# Side-chain replacements in a nanobody directed at nucleoside diphosphate kinase regulator

The target is the nucleoside diphosphate kinase regulator of Gammaproteobacteria. Its site is mostly helical, with adjoining loop and strand residues, and mixes acidic side chains with aromatic and aliphatic ones. The binder is a 121-residue nanobody (VHH).

Target sequence: MKPGVAGGKNMLPKPEIIVSSEDYNQLYALLDTLPDSKTTDLLVDELERAKVVSAEQLPENVVSMYSQVTFTVLSTGKTFTCRLVYPHQAHERDALSILKPVGSAILGLSIGDVIEWPLENNRQTLVRIDRVVAC

Starting nanobody sequence: QVQLVESGGGVVQPGRSLRLSCAASGFTFSKHGMGWYRQAPGKQRELVASISSRAGRLYYADSVKGRFTISRDNSKNTMYLQMNSLKPEDTAVYYCAKRYFRYGNGPSYVWGQGTQVTVSS

Computed backbone of the complex, before any changes:
Amino acid sequence: MKPGVAGGKNMLPKPEIIVSSEDYNQLYALLDTLPDSKTTDLLVDELERAKVVSAEQLPENVVSMYSQVTFTVLSTGKTFTCRLVYPHQAHERDALSILKPVGSAILGLSIGDVIEWPLENNRQTLVRIDRVVAC
Amino acid sequence: QVQLVESGGGVVQPGRSLRLSCAASGFTFSKHGMGWYRQAPGKQRELVASISSRAGRLYYADSVKGRFTISRDNSKNTMYLQMNSLKPEDTAVYYCAKRYFRYGNGPSYVWGQGTQVTVSS
Repeated sequence: MKPGVAGGKNMLPKPEIIVSSEDYNQLYALLDTLPDSKTTDLLVDELERAKVVSAEQLPENVVSMYSQVTFTVLSTGKTFTCRLVYPHQAHERDALSILKPVGSAILGLSIGDVIEWPLENNRQTLVRIDRVVAC
Repeated sequence: QVQLVESGGGVVQPGRSLRLSCAASGFTFSKHGMGWYRQAPGKQRELVASISSRAGRLYYADSVKGRFTISRDNSKNTMYLQMNSLKPEDTAVYYCAKRYFRYGNGPSYVWGQGTQVTVSS
């Protein structure tokens, strides 16, 4: 009896994320230009738990900056395809800013990973990574 | 420019306590994890403790667990190391450090000048 009810719930473990050293450094350069906020805290939390690898060691099935990512919101079954970008590029077609909660949540995930995605009012949904096309 | 300045070292008897401070400037301290390292004469520099940007994750080397406590005050851009029950083997220069990554390289560090801790009878 847990449909649509928060509180007292079992949280999914966060999957390990993998980030290239180039993306890691550029994302921290971005963060250093921004004031502290809930938005930047989410991205900092993701980066602090990341396994950082060289660009040569980054697997092709891992979401990186500029990846085209197809993911499914499991509660609705809806799928989305977006390109993960920096904020100044958020105006581009099908762009998903790294500073949006879902953008921060999918960075470094692999195809098949499921992560809890925050919604308003302390609710959450599950998102599954279906496809990654590297830049 | 990034600067890290350690203080609080000294000479103490075994079993006593010291508190180290690291004053940080030149970067957004509240967004970066930090660490304390130490280097004894003739030994390699080793990680003693680390702390995430918001202090939600802490690490301690096995040799210091239960005796050392790392903390930070983001409003003062300062990291601390409380060292209790000091032993002669804790004698070393202690450094605070900020990690970063170069393209194509493993992790690199910005170091302070270090502060000497000497534990002797």

Numbering runs sequentially along each chain and follows no antibody scheme. All structures and binding changes described here are computational predictions, not experimental observations. Each candidate is made from, and compared with, the parent sequence, meaning the best design up to that point.

## 1. Positions 52 and 105

The binder receives threonine in place of Ser52 in CDR2 and glycine in place of Asn105 in CDR3. The predicted outcome is improved binding.

Ser52 only grazes target Glu48, whereas threonine, with its extra methyl group, packs against it. Binder Arg57 also gains a hydrogen bond to the Glu48 backbone. Asn105 has no stable contact, and Gly105 merely brushes target Ser21. Closer packing may explain the gain, but neither replacement is tested alone. Both are carried forward.

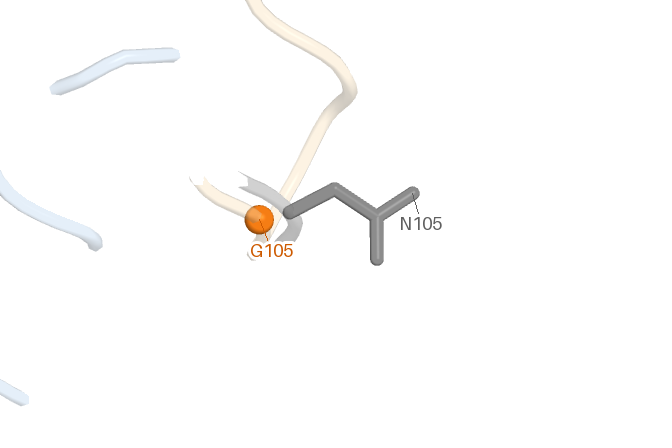
Glycine in place of Asn105, with no target residue near enough to draw; close-ups show the old side chain in gray, the new in orange and any target residues in blue. These views use one predicted model apiece and draw its polar contacts as dashes; a bond that most other predictions lack is treated as absent in the text.

## 2. Position 31

Relative to the parent sequence, arginine in place of Lys31 in CDR1 strengthens the modelled association.

Both residues form a salt bridge with target Asp36, hydrogen-bond to the backbone of target Leu31 and Leu34, rest against target Val44 and bond to target Tyr28 through their own backbone. Arginine adds a hydrogen bond to the backbone of target Pro35, plausibly because its broad guanidinium group can serve more carbonyls than a lysine amine can. The gain comes despite reduced packing on target Leu31 and the loss of hydrogen bonds from binder Ser30 and His32 to target Asp36 and Asp32, respectively. Arg31 is retained.

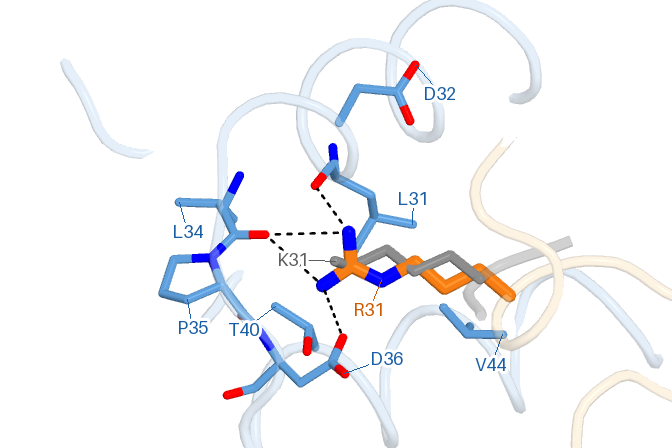
Arginine in place of Lys31, with target Leu31, Leu34, Pro35, Asp36 and Val44.

## 3. Position 53

Within CDR2, asparagine in place of Ser53 greatly decreases predicted affinity.

Ser53 hydrogen-bonds to target Glu48 through both its backbone and its hydroxyl. The candidate has no reliable bound model, so its contacts are unknown, but the longer amide may not fit where a short hydroxyl meets the carboxylate. Ser53 stays.

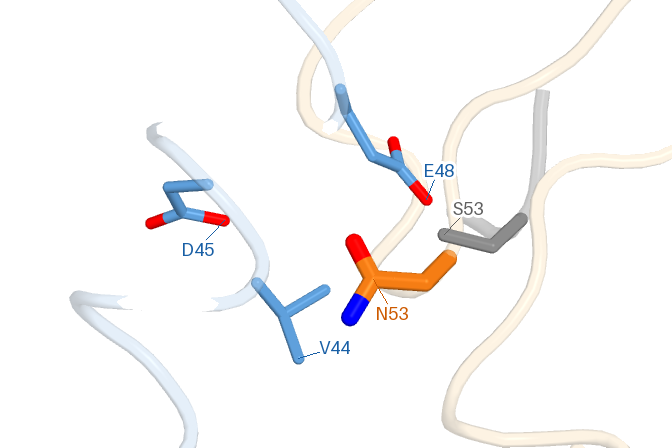
Asparagine in place of Ser53, with target Val44, Asp45 and Glu48.

## 4. Positions 57 and 101

With serine in place of Arg57 in CDR2 and leucine in place of Phe101 in CDR3, the binder is predicted to perform far worse than the parent sequence.

Arg57 bonds to the backbone of target Glu48 and lies against target Arg49. Phe101 rests on target Tyr24 and Val52, while its backbone bonds to target Asn25. The candidate cannot be placed with confidence. Serine lacks arginine's reach and leucine lacks a flat ring, so either could be responsible. Neither is kept.

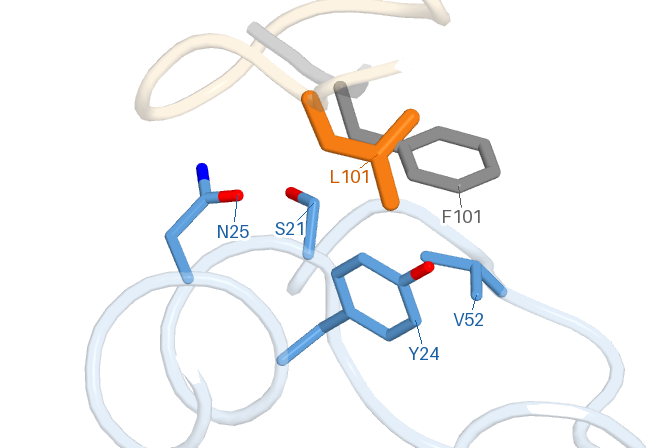
Leucine in place of Phe101, with target Ser21, Tyr24, Asn25 and Val52.

## 5. Positions 31 and 101

The candidate with leucine in place of Arg31 and arginine in place of Phe101 is expected to be a much weaker binder than the parent sequence.

No dependable complex emerges. Leucine cannot reproduce the salt bridge to target Asp36 or the side-chain hydrogen bonds to the nearby backbone, and arginine brings a charge to the hydrophobic patch at target Tyr24 and Val52. Both mismatches are plausible causes, and the parent sequence stands.

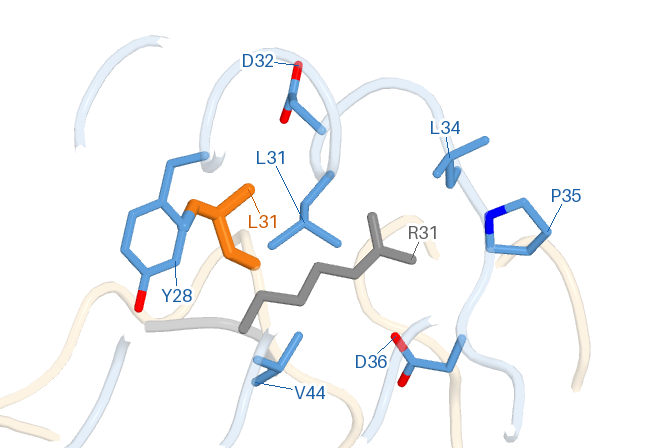
Leucine in place of Arg31, with target Tyr28, Leu31, Leu34, Pro35, Asp36 and Val44.

## 6. Positions 30 and 53

Valine is introduced in place of Ser30 in CDR1, together with threonine in place of Ser53. The computed outcome is a steep decline in binding.

Ser30 has no persistent contact in the parent sequence, whereas Ser53 bonds to target Glu48. Threonine keeps a hydroxyl, but its methyl group might crowd that contact. The bound geometry is uncertain, however, and valine could equally disturb CDR1. Both serines remain.

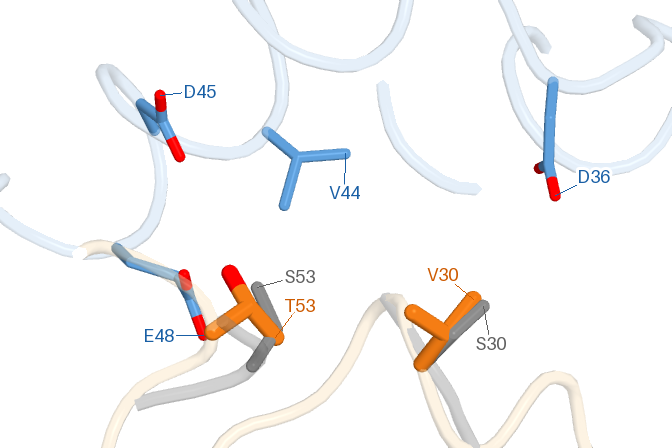
Threonine in place of Ser53 and valine in place of Ser30, laid onto the earlier design's pose, with target Asp36, Val44, Asp45 and Glu48.

## 7. Position 58

Compared with the parent sequence, aspartate in place of Leu58 in CDR2 weakens the predicted association.

Neither residue engages the target steadily, but neighboring binder Arg57 loses its hydrogen bond to the backbone of target Glu48. The effect thus appears indirect: the new carboxylate may divert Arg57 or be repelled by the acidic site. Leu58 is kept.

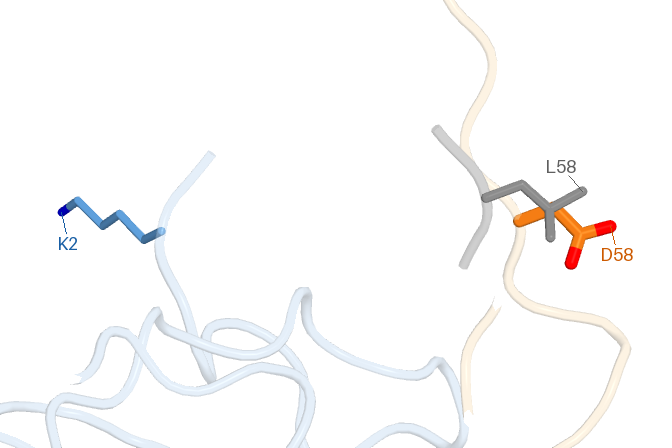
Aspartate in place of Leu58, with target Lys2.

## 8. Position 101

Within CDR3, tyrosine in place of Phe101 leaves predicted affinity essentially unaltered.

Tyrosine preserves both the packing against target Tyr24 and Val52 and the backbone hydrogen bond to target Asn25. Its hydroxyl adds no contact, which suggests that the shared ring does the work. The parent sequence keeps Phe101.

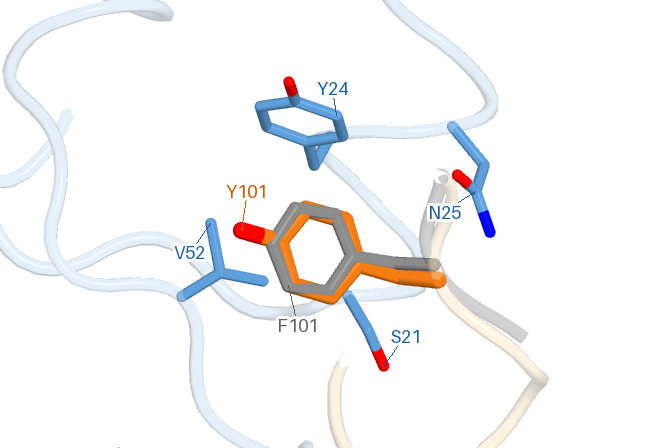
Tyrosine in place of Phe101, with target Ser21, Tyr24, Asn25 and Val52.

## 9. Positions 52 and 57

The form with isoleucine in place of Thr52 and lysine in place of Arg57 performs far worse than the parent sequence in the predictions.

Thr52 sits against target Glu48, and Arg57 contacts the Glu48 backbone and target Arg49. No trustworthy arrangement is found for the candidate. Isoleucine removes a hydroxyl beside a carboxylate, while lysine keeps the charge but offers fewer hydrogen-bond donors. This pair does not separate their effects, and neither is adopted.

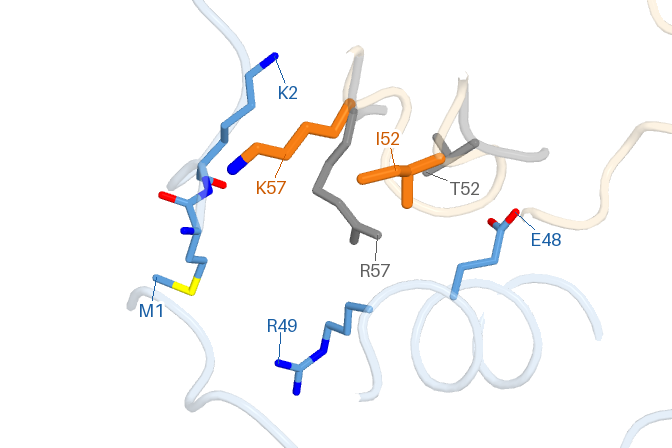
Lysine in place of Arg57 and isoleucine in place of Thr52, laid onto the earlier design's pose, with target Met1, Lys2, Glu48 and Arg49.

## 10. Position 33

The candidate with asparagine in place of Gly33 in CDR1 is modelled as a much weaker binder than the parent sequence.

Gly33 hydrogen-bonds to target Glu48 through its backbone. With asparagine, the binder's placement is unresolved. The amide side chain may have a shape that obstructs this close approach, or it may alter the loop conformation. The replacement is dropped.

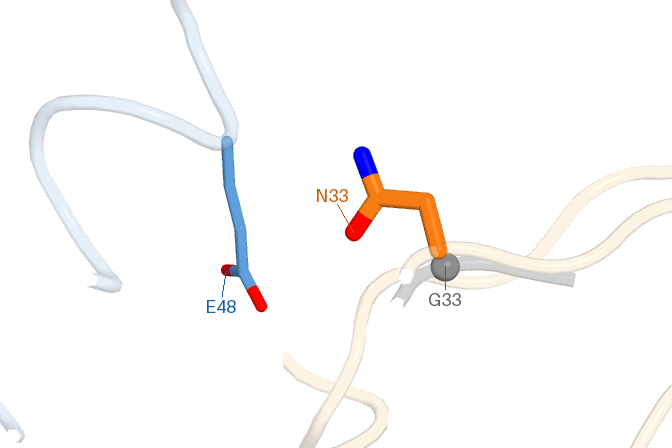
Asparagine in place of Gly33, with target Glu48.

## 11. Position 33

The binder receives threonine in place of Gly33. The outcome for predicted binding is an improvement.

Threonine keeps the backbone hydrogen bond to target Glu48 and adds another through its hydroxyl. The position therefore has room for a side chain, and the contrast with asparagine suggests that the donor must sit close to the backbone to meet the carboxylate. Thr33 joins the parent sequence.

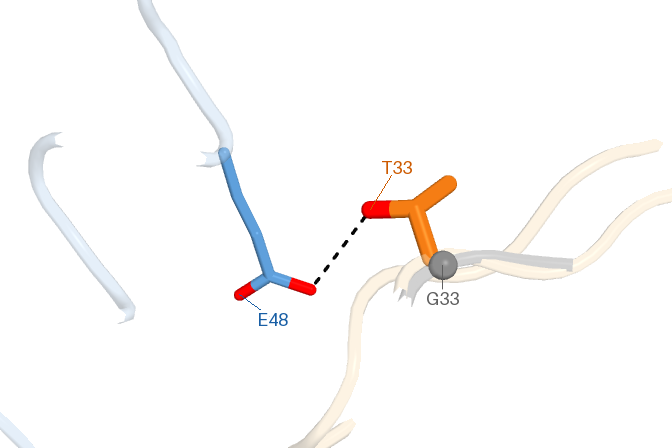
Threonine in place of Gly33, with target Glu48.

## 12. Position 31

Relative to the parent sequence, valine in place of Arg31 sharply weakens the computed association.

Here Arg31 packs against target Leu31 and Val44 while holding target Asp36 and the adjacent backbone. The candidate yields no convincing complex. Valine is short and nonpolar, so it presumably forfeits the salt bridge and side-chain hydrogen bonds, as leucine would in candidate 5. Arg31 stays.

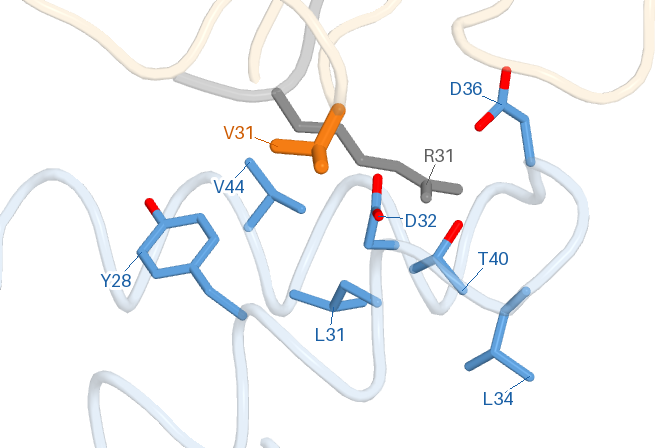
Valine in place of Arg31, with target Tyr28, Leu31, Leu34, Asp36 and Val44.

## 13. Positions 33 and 53

Within the binder, isoleucine in place of Thr33 combined with asparagine in place of Ser53 greatly decreases expected affinity.

These replacements remove both hydroxyls that bond to target Glu48, and the binding mode becomes uncertain. Asn53 is already strongly unfavorable by itself in candidate 3, so the share due to isoleucine cannot be judged. Neither is carried forward.

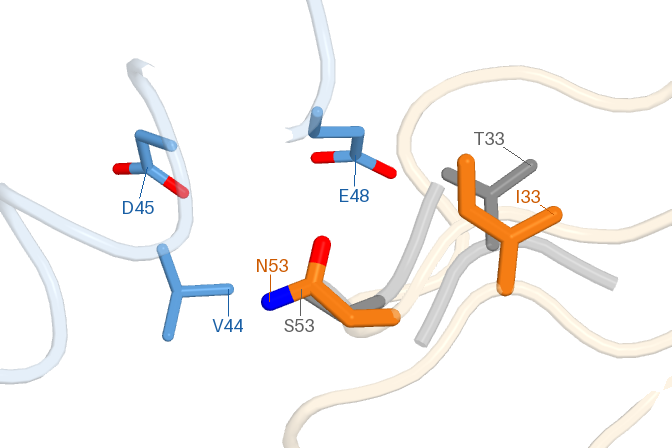
Asparagine in place of Ser53 and isoleucine in place of Thr33, with target Val44, Asp45 and Glu48.

## 14. Positions 52 and 104

With lysine in place of Thr52 and leucine in place of Gly104 in CDR3, the binder is computed to perform far worse than the parent sequence.

Thr52 packs against target Glu48, and Gly104 lightly touches target Ser21 and Ser54. The new contacts cannot be assigned reliably. Lysine complements the glutamate in charge but may be too long for the space, and leucine may hinder a turn that glycine allows. Both are discarded.

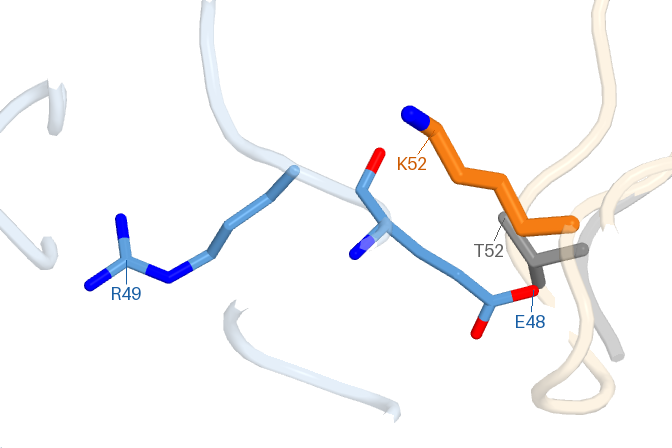
Lysine in place of Thr52, laid onto the earlier design's pose, with target Glu48 and Arg49.

## 15. Position 52

The candidate carrying only isoleucine in place of Thr52 is predicted to be a much weaker binder than the parent sequence.

Again there is no secure bound model. Isoleucine shares threonine's branching but has an ethyl group instead of the hydroxyl, so added bulk or lost polarity beside target Glu48 is the likely cost. This replacement could account for candidate 9, although Lys57 remains untested alone. Thr52 is retained.

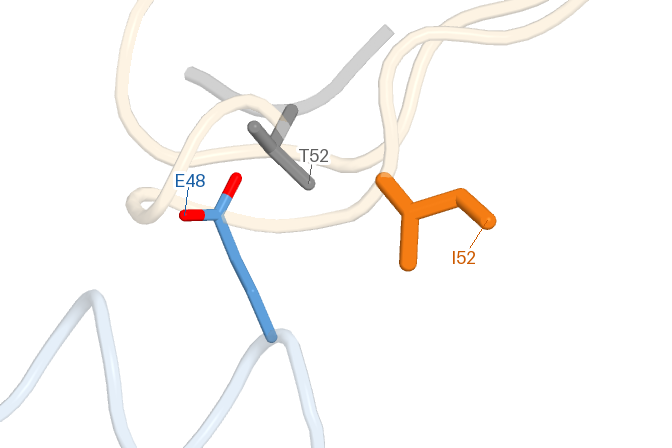
Isoleucine in place of Thr52, laid onto the earlier design's pose, with target Glu48.

## 16. Position 52

Tyrosine is introduced in place of Thr52. The modelled outcome is a large decline in binding.

Threonine's close fit against target Glu48 gives way to a poorly defined complex. Tyrosine has a hydroxyl, but at the far end of a bulky ring. Together with the serine, isoleucine and lysine forms, this suggests a position suited to a small polar residue. The parent sequence is unchanged.

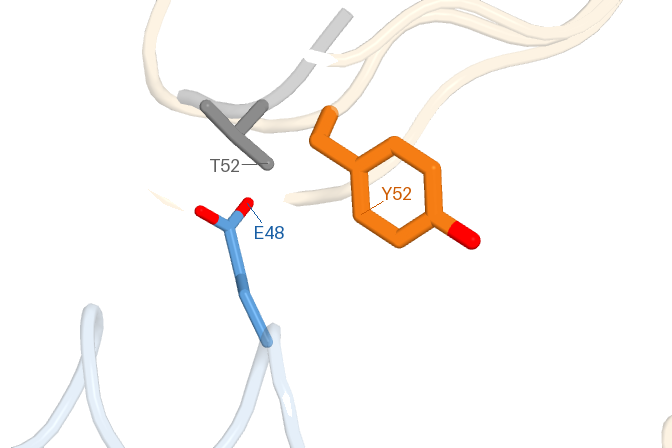
Tyrosine in place of Thr52, with target Glu48.

## 17. Position 54

For tyrosine in place of Arg54 in CDR2, the predicted effect on binding is strongly unfavorable.

Arg54 lies against target Asp41 and forms salt bridges with it and target Asp45. Tyrosine packs against both aspartates and gains a backbone hydrogen bond to target Glu48, but the salt bridges disappear. Neutral contact apparently cannot replace charge pairing on this acidic helix. Arg54 is kept.

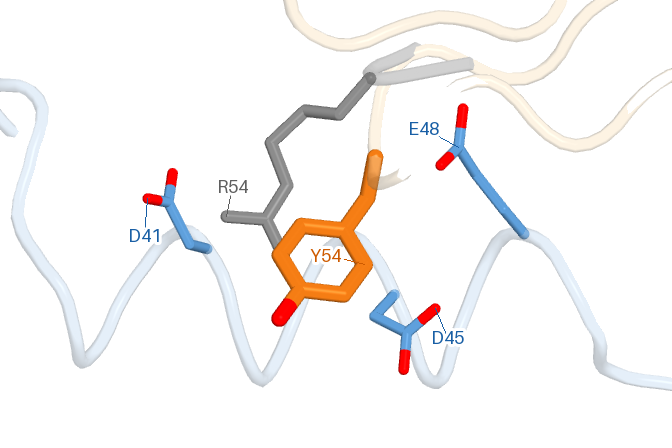
Tyrosine in place of Arg54, with target Asp41, Asp45 and Glu48.

## The best design and what the predictions favor

Candidate 11 is the best overall, differing from the start by Arg31, Thr33, Thr52 and Gly105. Its predicted binding is far better than that of the starting sequence, and its interface is modelled with confidence.

Final nanobody sequence: QVQLVESGGGVVQPGRSLRLSCAASGFTFSRHTMGWYRQAPGKQRELVASITSRAGRLYYADSVKGRFTISRDNSKNTMYLQMNSLKPEDTAVYYCAKRYFRYGGGPSYVWGQGTQVTVSS

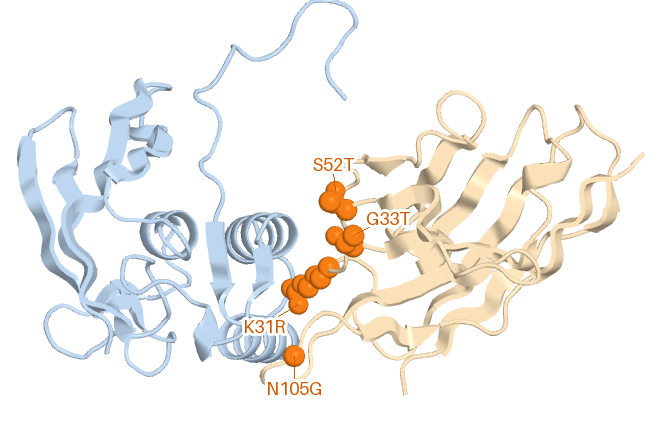
The whole final complex, with the target in pale blue, the binder in pale orange and the side chains that differ from the start as orange spheres.

The predictions favor positive charge opposite the target's aspartates. Binder Arg31 pairs with target Asp36 and bonds to the nearby backbone, outperforming lysine, while binder Arg54 pairs with target Asp41 and Asp45.

Around target Glu48, they favor small hydroxyl-bearing residues: binder Thr33 and Ser53 for hydrogen bonding and Thr52 for packing. Binder Arg57 contacts the adjoining backbone, although its contribution is never isolated. Aromatic packing completes the interface, with binder His32 on target Tyr28 and either phenylalanine or tyrosine at binder position 101 on target Tyr24 and Val52.

The predictions disfavor an aliphatic residue at binder position 31, tyrosine at 54, asparagine at 33 or 53, and the larger side chains tried at 52. They also disfavor aspartate at 58, even though that position makes no steady contact with the target.